Designing a nanobody against the endonuclease RelE

The target is RelE, the mRNA-degrading endonuclease of the RelBE toxin-antitoxin system from Actinomycetospora.

Target sequence: MYRVETVGEDIDAAIDALPRDFVPAFDDLRSSLQEAPWDIGRPYVASNPRGSRTATFGPEGRGLVLYVVQERERVVALWQVTVAPI

Starting nanobody (VHH), numbered sequentially along the chain: DVQLVESGGGLVQPGGSLRLSCAASGRTSSIYVMGWFRQAPGKEREFIGAIDTIFGDTYYAVSEKGRFTISRDNSKNTLYLQMNSLRPEDTAVYYCAALKVFTFSSDPSDYDYWGQGTLVTVSS

Here is the predicted structure of the unmutated complex.
Amino acid sequence: MYRVETVGEDIDAAIDALPRDFVPAFDDLRSSLQEAPWDIGRPYVASNPRGSRTATFGPEGRGLVLYVVQERERVVALWQVTVAPI
Amino acid sequence: DVQLVESGGGLVQPGGSLRLSCAASGRTSSIYVMGWFRQAPGKEREFIGAIDTIFGDTYYAVSEKGRFTISRDNSKNTLYLQMNSLRPEDTAVYYCAALKVFTFSSDPSDYDYWGQGTLVTVSS
């Protein structure tokens, strides 16, 4: 199991500000990241598969996270969480 | 869905500058990465760089150091390529391309949408 952590208070605030219809999907994504973070999402840079990763969540895939898997620490660090505009 | 239209190409002297634009229209909410490629006569399409439409981060080809800058105007769905210190070997058709997946790629076969291209000629 990995721990999912944010990199700062502004990311905590972004999570707290998620629209209602994105909250259950974010919770599901967090659980998936805790279990198998390398099987979720895709590399942010295709040629750097050990680097940062992106994943989508929620209605129309508009929820977006940028994260890094710190394998030695067993931590998934959330660098960005946002909902893309329509 | 998505239509990409490049503009700003033309004839420029060596050492000059030029700014290309790419206007995106249609279902642009599904586009997470936009990029620039170029193709010189007799050569394969070459990746220049890309920008993500969400966080605004850029990713450049290793060979493109310091002369070209990619930017985007979020309010207008317009991608830009600023080209400085132009050389004759920069003569090519420049293409705008877009990706529906949120991953930077330098492989033209990964891109979902392409513009028609705009010709840049660098000559005396």

Every structure and outcome described here is a computed prediction, and none has been measured.

What happens when V101P puts a proline into the nanobody's CDR3?

Result: Predicted affinity is about the same, and the starting design remains the running best. Valine rests against the target's Arg42, and proline does likewise. Both are compact and nonpolar, and the loop appears to accept proline's more restricted backbone.

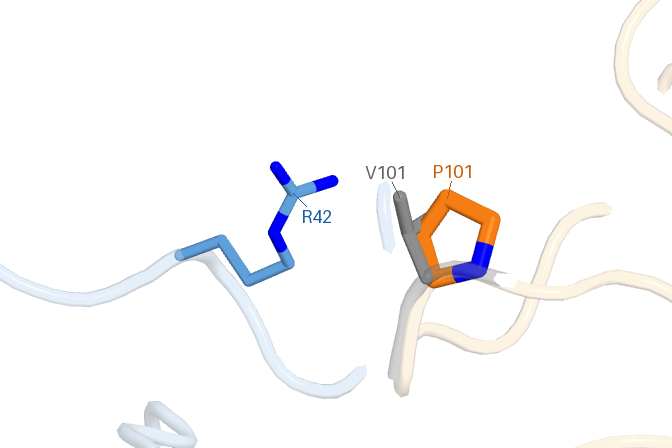
V101P beside target Arg42, with the old side chain in gray, the new one in orange and target residues in blue. Only one of the repeated predictions is pictured each time, with dashes for its possible hydrogen bonds; the text goes by what most predictions agree on, which may be fewer bonds.

How does the design fare with Y59N, which trades a CDR2 aromatic ring for a short amide?

Result: It ranks about level with the running best, and the mutation is not kept. Tyr59 lies against the target's Val45 and hydrogen bonds to its Ser47. Asparagine loses the bond and only grazes Val45, which suggests that these contacts contribute little.

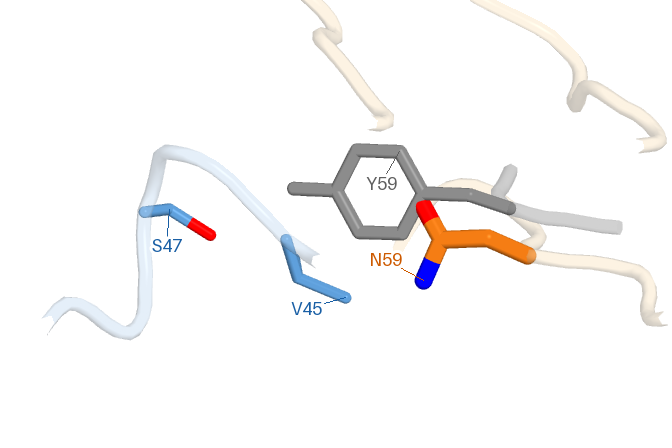
Y59N with target Val45 and Ser47.

What does D52P, aspartate to proline in CDR2, do?

Result: Predicted affinity falls, so Asp52 stays. The aspartate touches the target's Tyr44 and hydrogen bonds to it, whereas proline finds no lasting contact. The hydrogen bonds from binder Asp57 to target Tyr44 and from binder Tyr59 to target Ser47 also disappear, although binder Ser29 gains contact with target Ile86. Proline probably both removes a polar partner for Tyr44 and disturbs the surrounding loop.

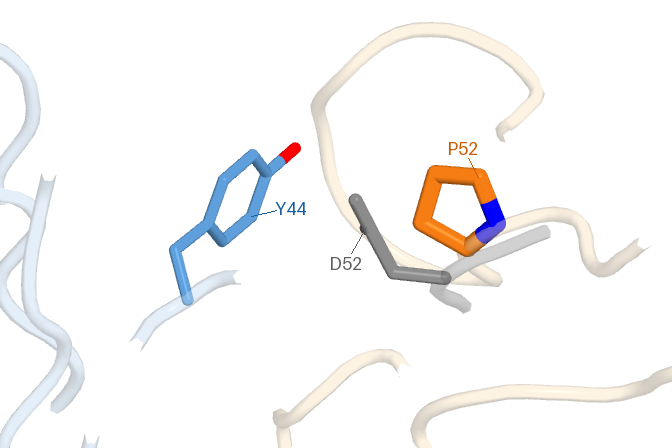
D52P with target Tyr44.

Suppose F102N replaces a CDR3 phenylalanine with asparagine. What follows?

Result: There is a large predicted loss, and the mutation is dropped. Phe102 sits against the target's Tyr44, Thr54 and Leu64, and its backbone hydrogen bonds to Thr54. With asparagine, the nanobody cannot be placed reliably on the target, so the new contacts are unknown. A short polar amide is plausibly a poor match for this largely nonpolar patch.

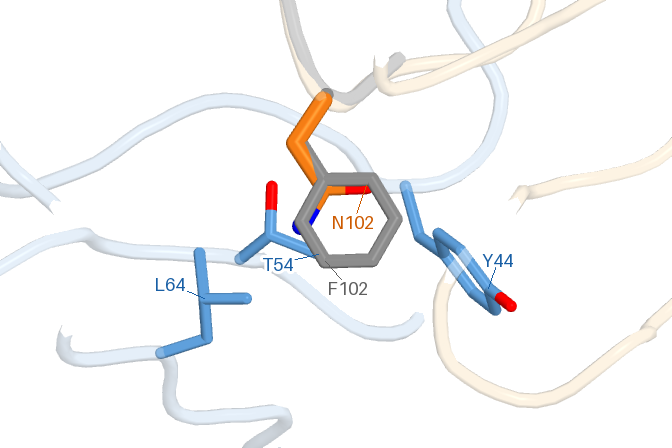
F102N laid onto the earlier design's pose, with target Tyr44, Thr54 and Leu64.

What comes of F55W, phenylalanine to tryptophan in CDR2?

Result: The design ranks far better and becomes the running best. Phe55 touches the target's Leu66 and Gln80. Tryptophan keeps those contacts, extends to target Tyr44, Leu64, Val65 and Thr82, and hydrogen bonds to Thr82. The neighboring binder residue Ile54 now meets Thr82 too. The larger indole seems to cover more of the target's strand surface, and it offers an NH donor that phenylalanine lacks.

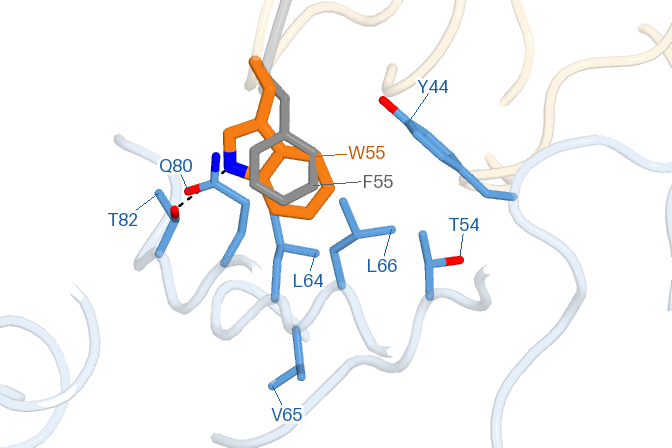
F55W with target Tyr44, Thr54, Leu64, Val65, Leu66, Gln80 and Thr82.

With Trp55 in place, what is the effect of V33I in CDR1?

Result: Predicted affinity rises, and the running best now carries F55W+V33I. Neither valine nor isoleucine makes steady contact with the target here, so the contacts do not explain the gain. The extra carbon might improve packing within the nanobody and support its loops, but that is conjecture.

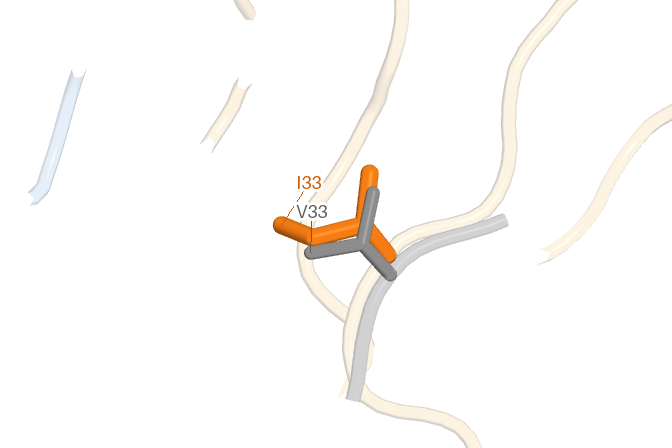
V33I, with no target residue near enough to be drawn.

How does Y32F, which removes a hydroxyl from CDR1, compare?

Result: There is no clear predicted change, and Tyr32 is retained. Either ring lies against the target's Leu64. The hydrogen bond that Tyr32 makes to the backbone of target Gly61 in the starting design is already absent from the running best, so the hydroxyl may have little to do.

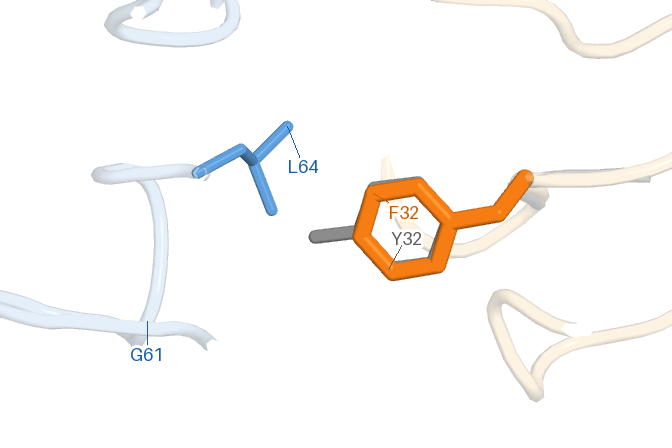
Y32F with target Gly61 and Leu64.

What if Y59M places a flexible, nonpolar methionine in CDR2?

Result: Predicted affinity holds roughly steady, and the running best is unchanged. Methionine gives up tyrosine's hydrogen bond to target Ser47 and keeps only a glancing contact with target Val45. A polar and a nonpolar replacement now agree in suggesting that this position bears little of the load.

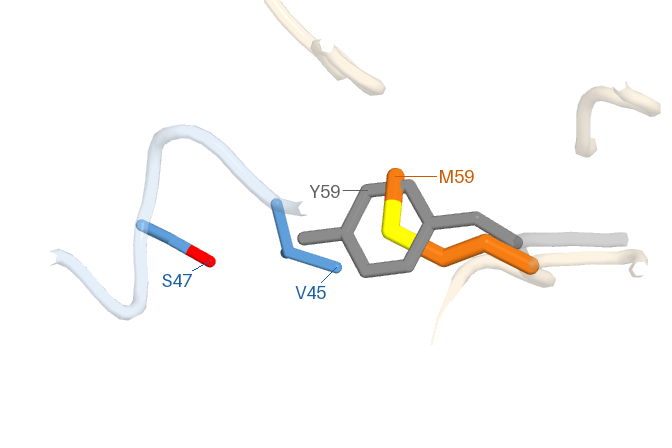
Y59M with target Val45 and Ser47.

Where does F102D, which brings a negative charge into CDR3, rank?

Result: It ranks far worse and is set aside. No dependable binding arrangement emerges to compare with phenylalanine's fit against target Tyr44, Thr54 and Leu64. Burying a carboxylate there would mean stripping away its water, a likely cost that echoes the result with asparagine.

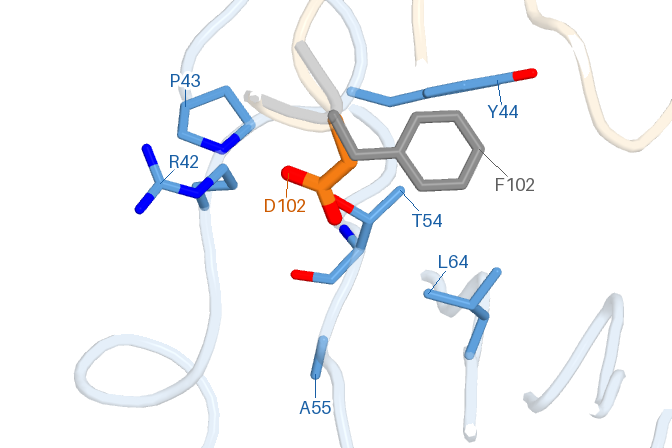
F102D laid onto the earlier design's pose, with target Arg42, Pro43, Tyr44, Thr54, Ala55 and Leu64.

What happens when W55Q exchanges the CDR2 tryptophan for glutamine?

Result: Predicted affinity falls sharply, and Trp55 stays. In the running best, tryptophan spans target Tyr44, Thr54, Leu64, Val65, Leu66, Gln80 and Thr82, with its hydrogen bond to Thr82. The glutamine design's placement is too uncertain to read contacts from. Glutamine can also donate a hydrogen bond, so what it lacks is probably the broad ring surface.

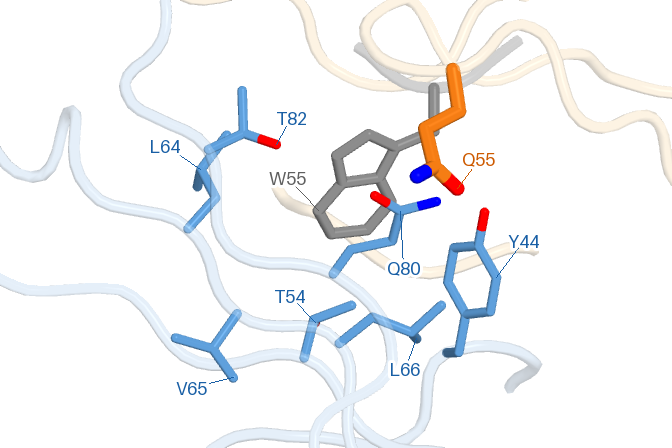
W55Q laid onto the earlier design's pose, with target Tyr44, Thr54, Leu64, Val65, Leu66, Gln80 and Thr82.

How does the design respond to F104M, one hydrophobic residue for another in CDR3?

Result: This is a predicted loss, so Phe104 remains. Its backbone hydrogen bonds to the backbone of target Tyr44 and Ala46, and it nestles against Tyr44 and Val45. Methionine preserves the bonds and the Tyr44 contact but loses Val45, while binder Asp52 gains packing against Tyr44. A flexible chain may fit this target loop less well than a flat, rigid ring.

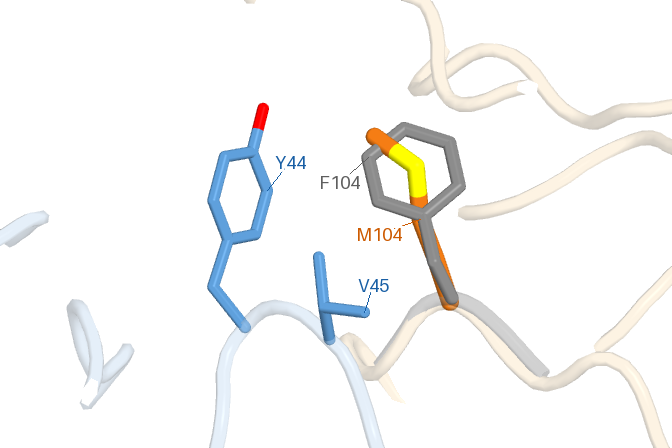
F104M with target Tyr44 and Val45.

And next door in CDR3, what does T103W do?

Result: The design ranks far worse, and Thr103 is kept. Threonine hydrogen bonds to the backbone of target Pro43 and touches Val45 and Ala46 in the same loop. Tryptophan exchanges all of this for contact with target Arg42 and Tyr44, and binder Tyr32 loses touch with target Leu64. The site appears to suit a small hydrogen-bonding residue, and the added bulk may shift the interface.

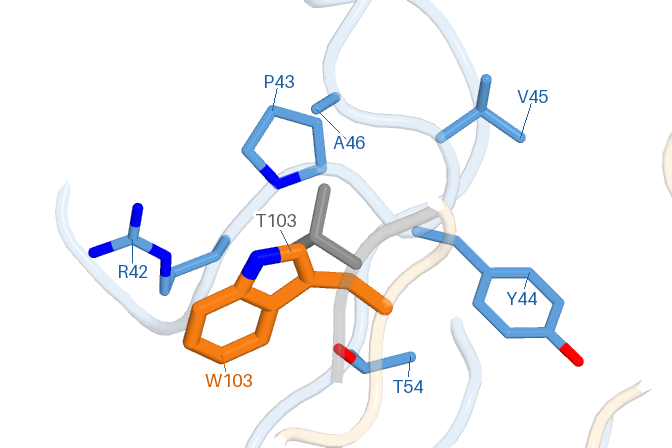
T103W with target Arg42, Pro43, Tyr44, Val45, Ala46 and Thr54.

What is the outcome of Y32M, tyrosine to methionine in CDR1?

Result: The ranking is essentially unchanged, and the mutation is not adopted. Tyrosine leans on the target's Leu64, while methionine has no persistent target contact. That particular contact therefore looks dispensable.

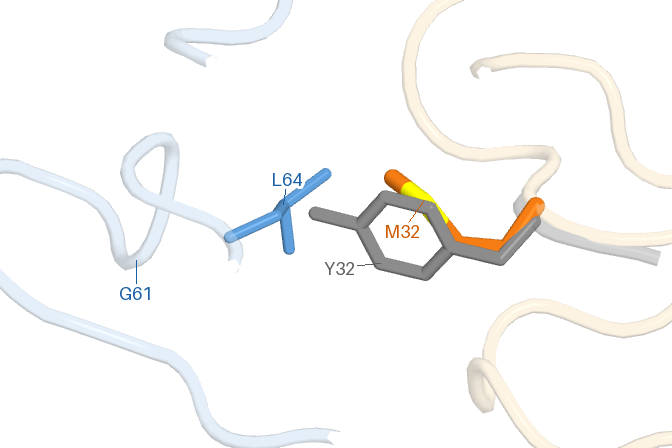
Y32M with target Gly61 and Leu64.

Suppose F102T puts a small, branched threonine into CDR3. How does it rank?

Result: It ranks about the same, and the running best keeps Phe102. Threonine loses phenylalanine's contact with target Tyr44 but still touches Thr54 and Leu64 and hydrogen bonds to Thr54. Elsewhere, binder Tyr32 gains contact with target Ala84, and binder Asp52 settles against target Tyr44. An aromatic ring is evidently optional here. Threonine's methyl group may supply nonpolar surface that asparagine and aspartate cannot.

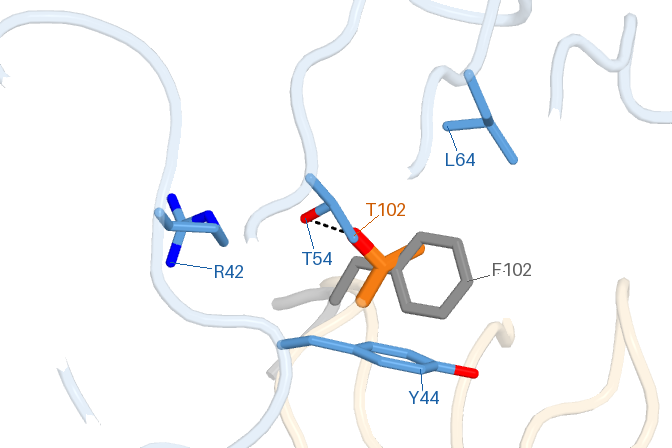
F102T with target Arg42, Tyr44, Thr54 and Leu64.

What about leucine at the same position, F102L?

Result: This is a predicted gain, and the running best becomes F55W+V33I+F102L. Like phenylalanine, leucine contacts target Tyr44, Thr54 and Leu64 and hydrogen bonds to Thr54 through its backbone. Since the partners are the same, they alone do not account for the gain. A smaller, branched hydrophobic side chain may simply fit the space more comfortably.

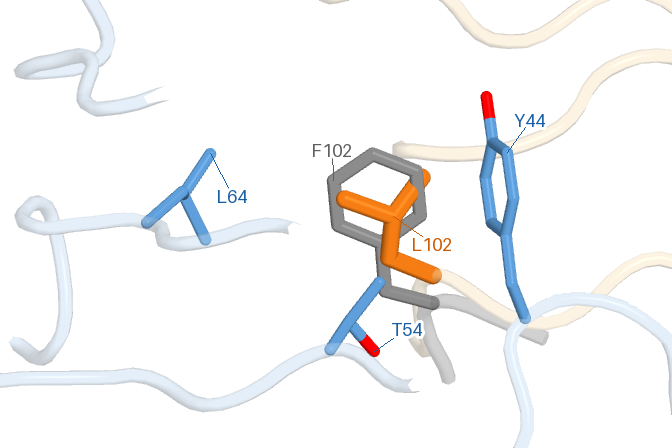
F102L with target Tyr44, Thr54 and Leu64.

What changes with S105H, serine to histidine farther along CDR3?

Result: Predicted affinity falls, and Ser105 stays. Serine only brushes the target's Ala46, whereas histidine makes fuller contact with it, so no lost contact explains the result. Perhaps accommodating a larger polar ring costs more than touching an alanine returns.

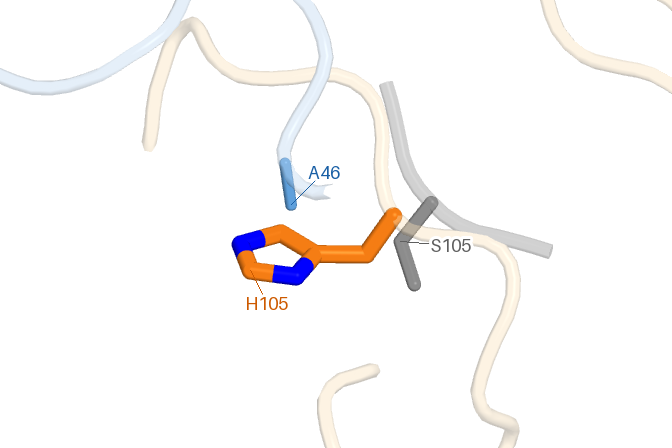
S105H with target Ala46.

How does W55F, restoring the original CDR2 residue, fare alongside Ile33 and Leu102?

Result: It ranks worse, so tryptophan is retained. Phenylalanine reaches target Tyr44, Leu64, Leu66, Gln80 and Thr82, but lacks tryptophan's contacts with Thr54 and Val65 and its hydrogen bond to Thr82. Binder Ile54 also parts from target Thr82, and binder Leu102 from target Leu64. The indole thus seems to help its neighbors pack as well as making contacts of its own.

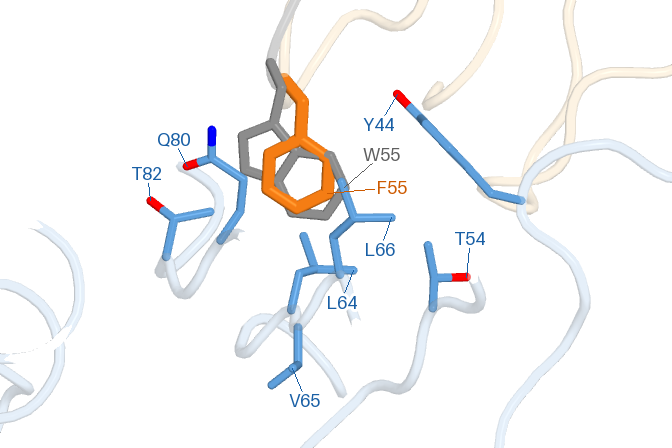
W55F with target Tyr44, Thr54, Leu64, Val65, Leu66, Gln80 and Thr82.

What does F104I, phenylalanine to a branched aliphatic residue in CDR3, bring?

Result: It brings a predicted loss and is not carried forward. Isoleucine keeps the backbone hydrogen bonds to target Tyr44 and Ala46 and the contacts with Tyr44 and Val45, and binder Tyr32 gains contact with target Ala84. The contacts leave this loss unexplained. Taken with methionine, it suggests that the ring's shape matters more than merely reaching Val45.

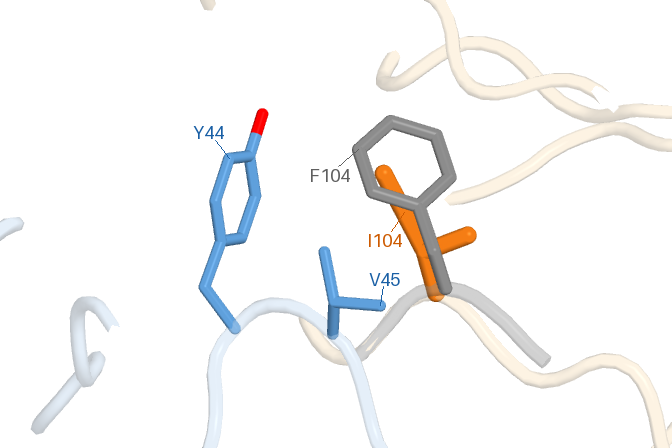
F104I with target Tyr44 and Val45.

What happens when Y32Q places glutamine in CDR1?

Result: Predicted affinity falls steeply, and Tyr32 stays. Tyrosine rests on target Leu64, while the glutamine design yields no trustworthy model of the complex. Losing that contact is unlikely to be the whole cause, because methionine loses it without penalty in an earlier design. A polar amide may be poorly tolerated where tyrosine, phenylalanine and methionine all offer hydrophobic bulk.

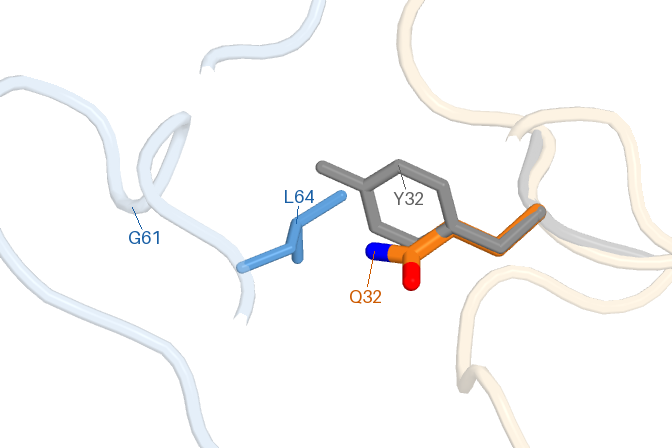
Y32Q laid onto the earlier design's pose, with target Gly61 and Leu64.

The best design overall is V33I+F55W+F102L. It ranks far better than the start, and its interface is predicted with confidence.

Final sequence: DVQLVESGGGLVQPGGSLRLSCAASGRTSSIYIMGWFRQAPGKEREFIGAIDTIWGDTYYAVSEKGRFTISRDNSKNTLYLQMNSLRPEDTAVYYCAALKVLTFSSDPSDYDYWGQGTLVTVSS

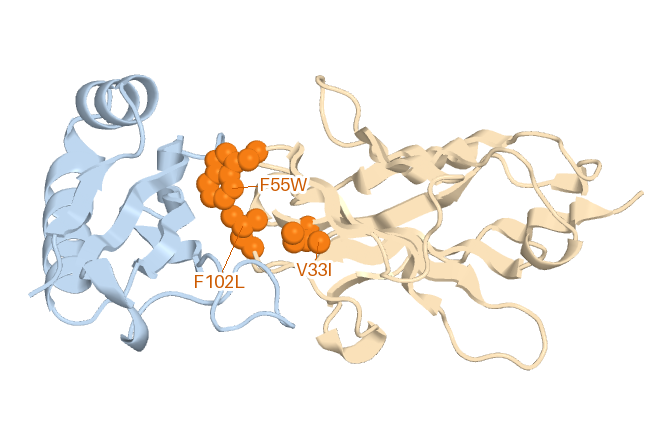
The whole final complex, with the target in pale blue, the binder in pale orange and the side chains that differ from the start as orange spheres.

So what does this target want from a binder? On the target's strands, around Thr54, Leu64, Val65, Leu66, Gln80 and Thr82, the predictions favor well-fitted hydrophobic cover. At binder position 55 that means tryptophan, with its broad ring and hydrogen bond to Thr82. At binder position 102 it means leucine, ahead of phenylalanine, with threonine tolerated about as well as phenylalanine. Isoleucine is favored over valine at binder position 33, despite having no steady target contact.

Along the target loop from Arg42 to Ser47, the predictions favor hydrogen bonds backed by side chains of suitable shape. The binder's Asp52 and Asp57 bond to target Tyr44, its small Thr103 bonds to the backbone of target Pro43, and its Phe104 pairs backbone to backbone with target Tyr44 and Ala46 while supplying an aromatic ring. Binder positions 59 and 101 accept the replacements tried, and position 32 accepts phenylalanine or methionine.

The changes to avoid in the binder, according to the predictions, are asparagine or aspartate at 102, glutamine at 32 or 55, proline at 52, methionine or isoleucine at 104, and bulky rings such as tryptophan at 103 or histidine at 105.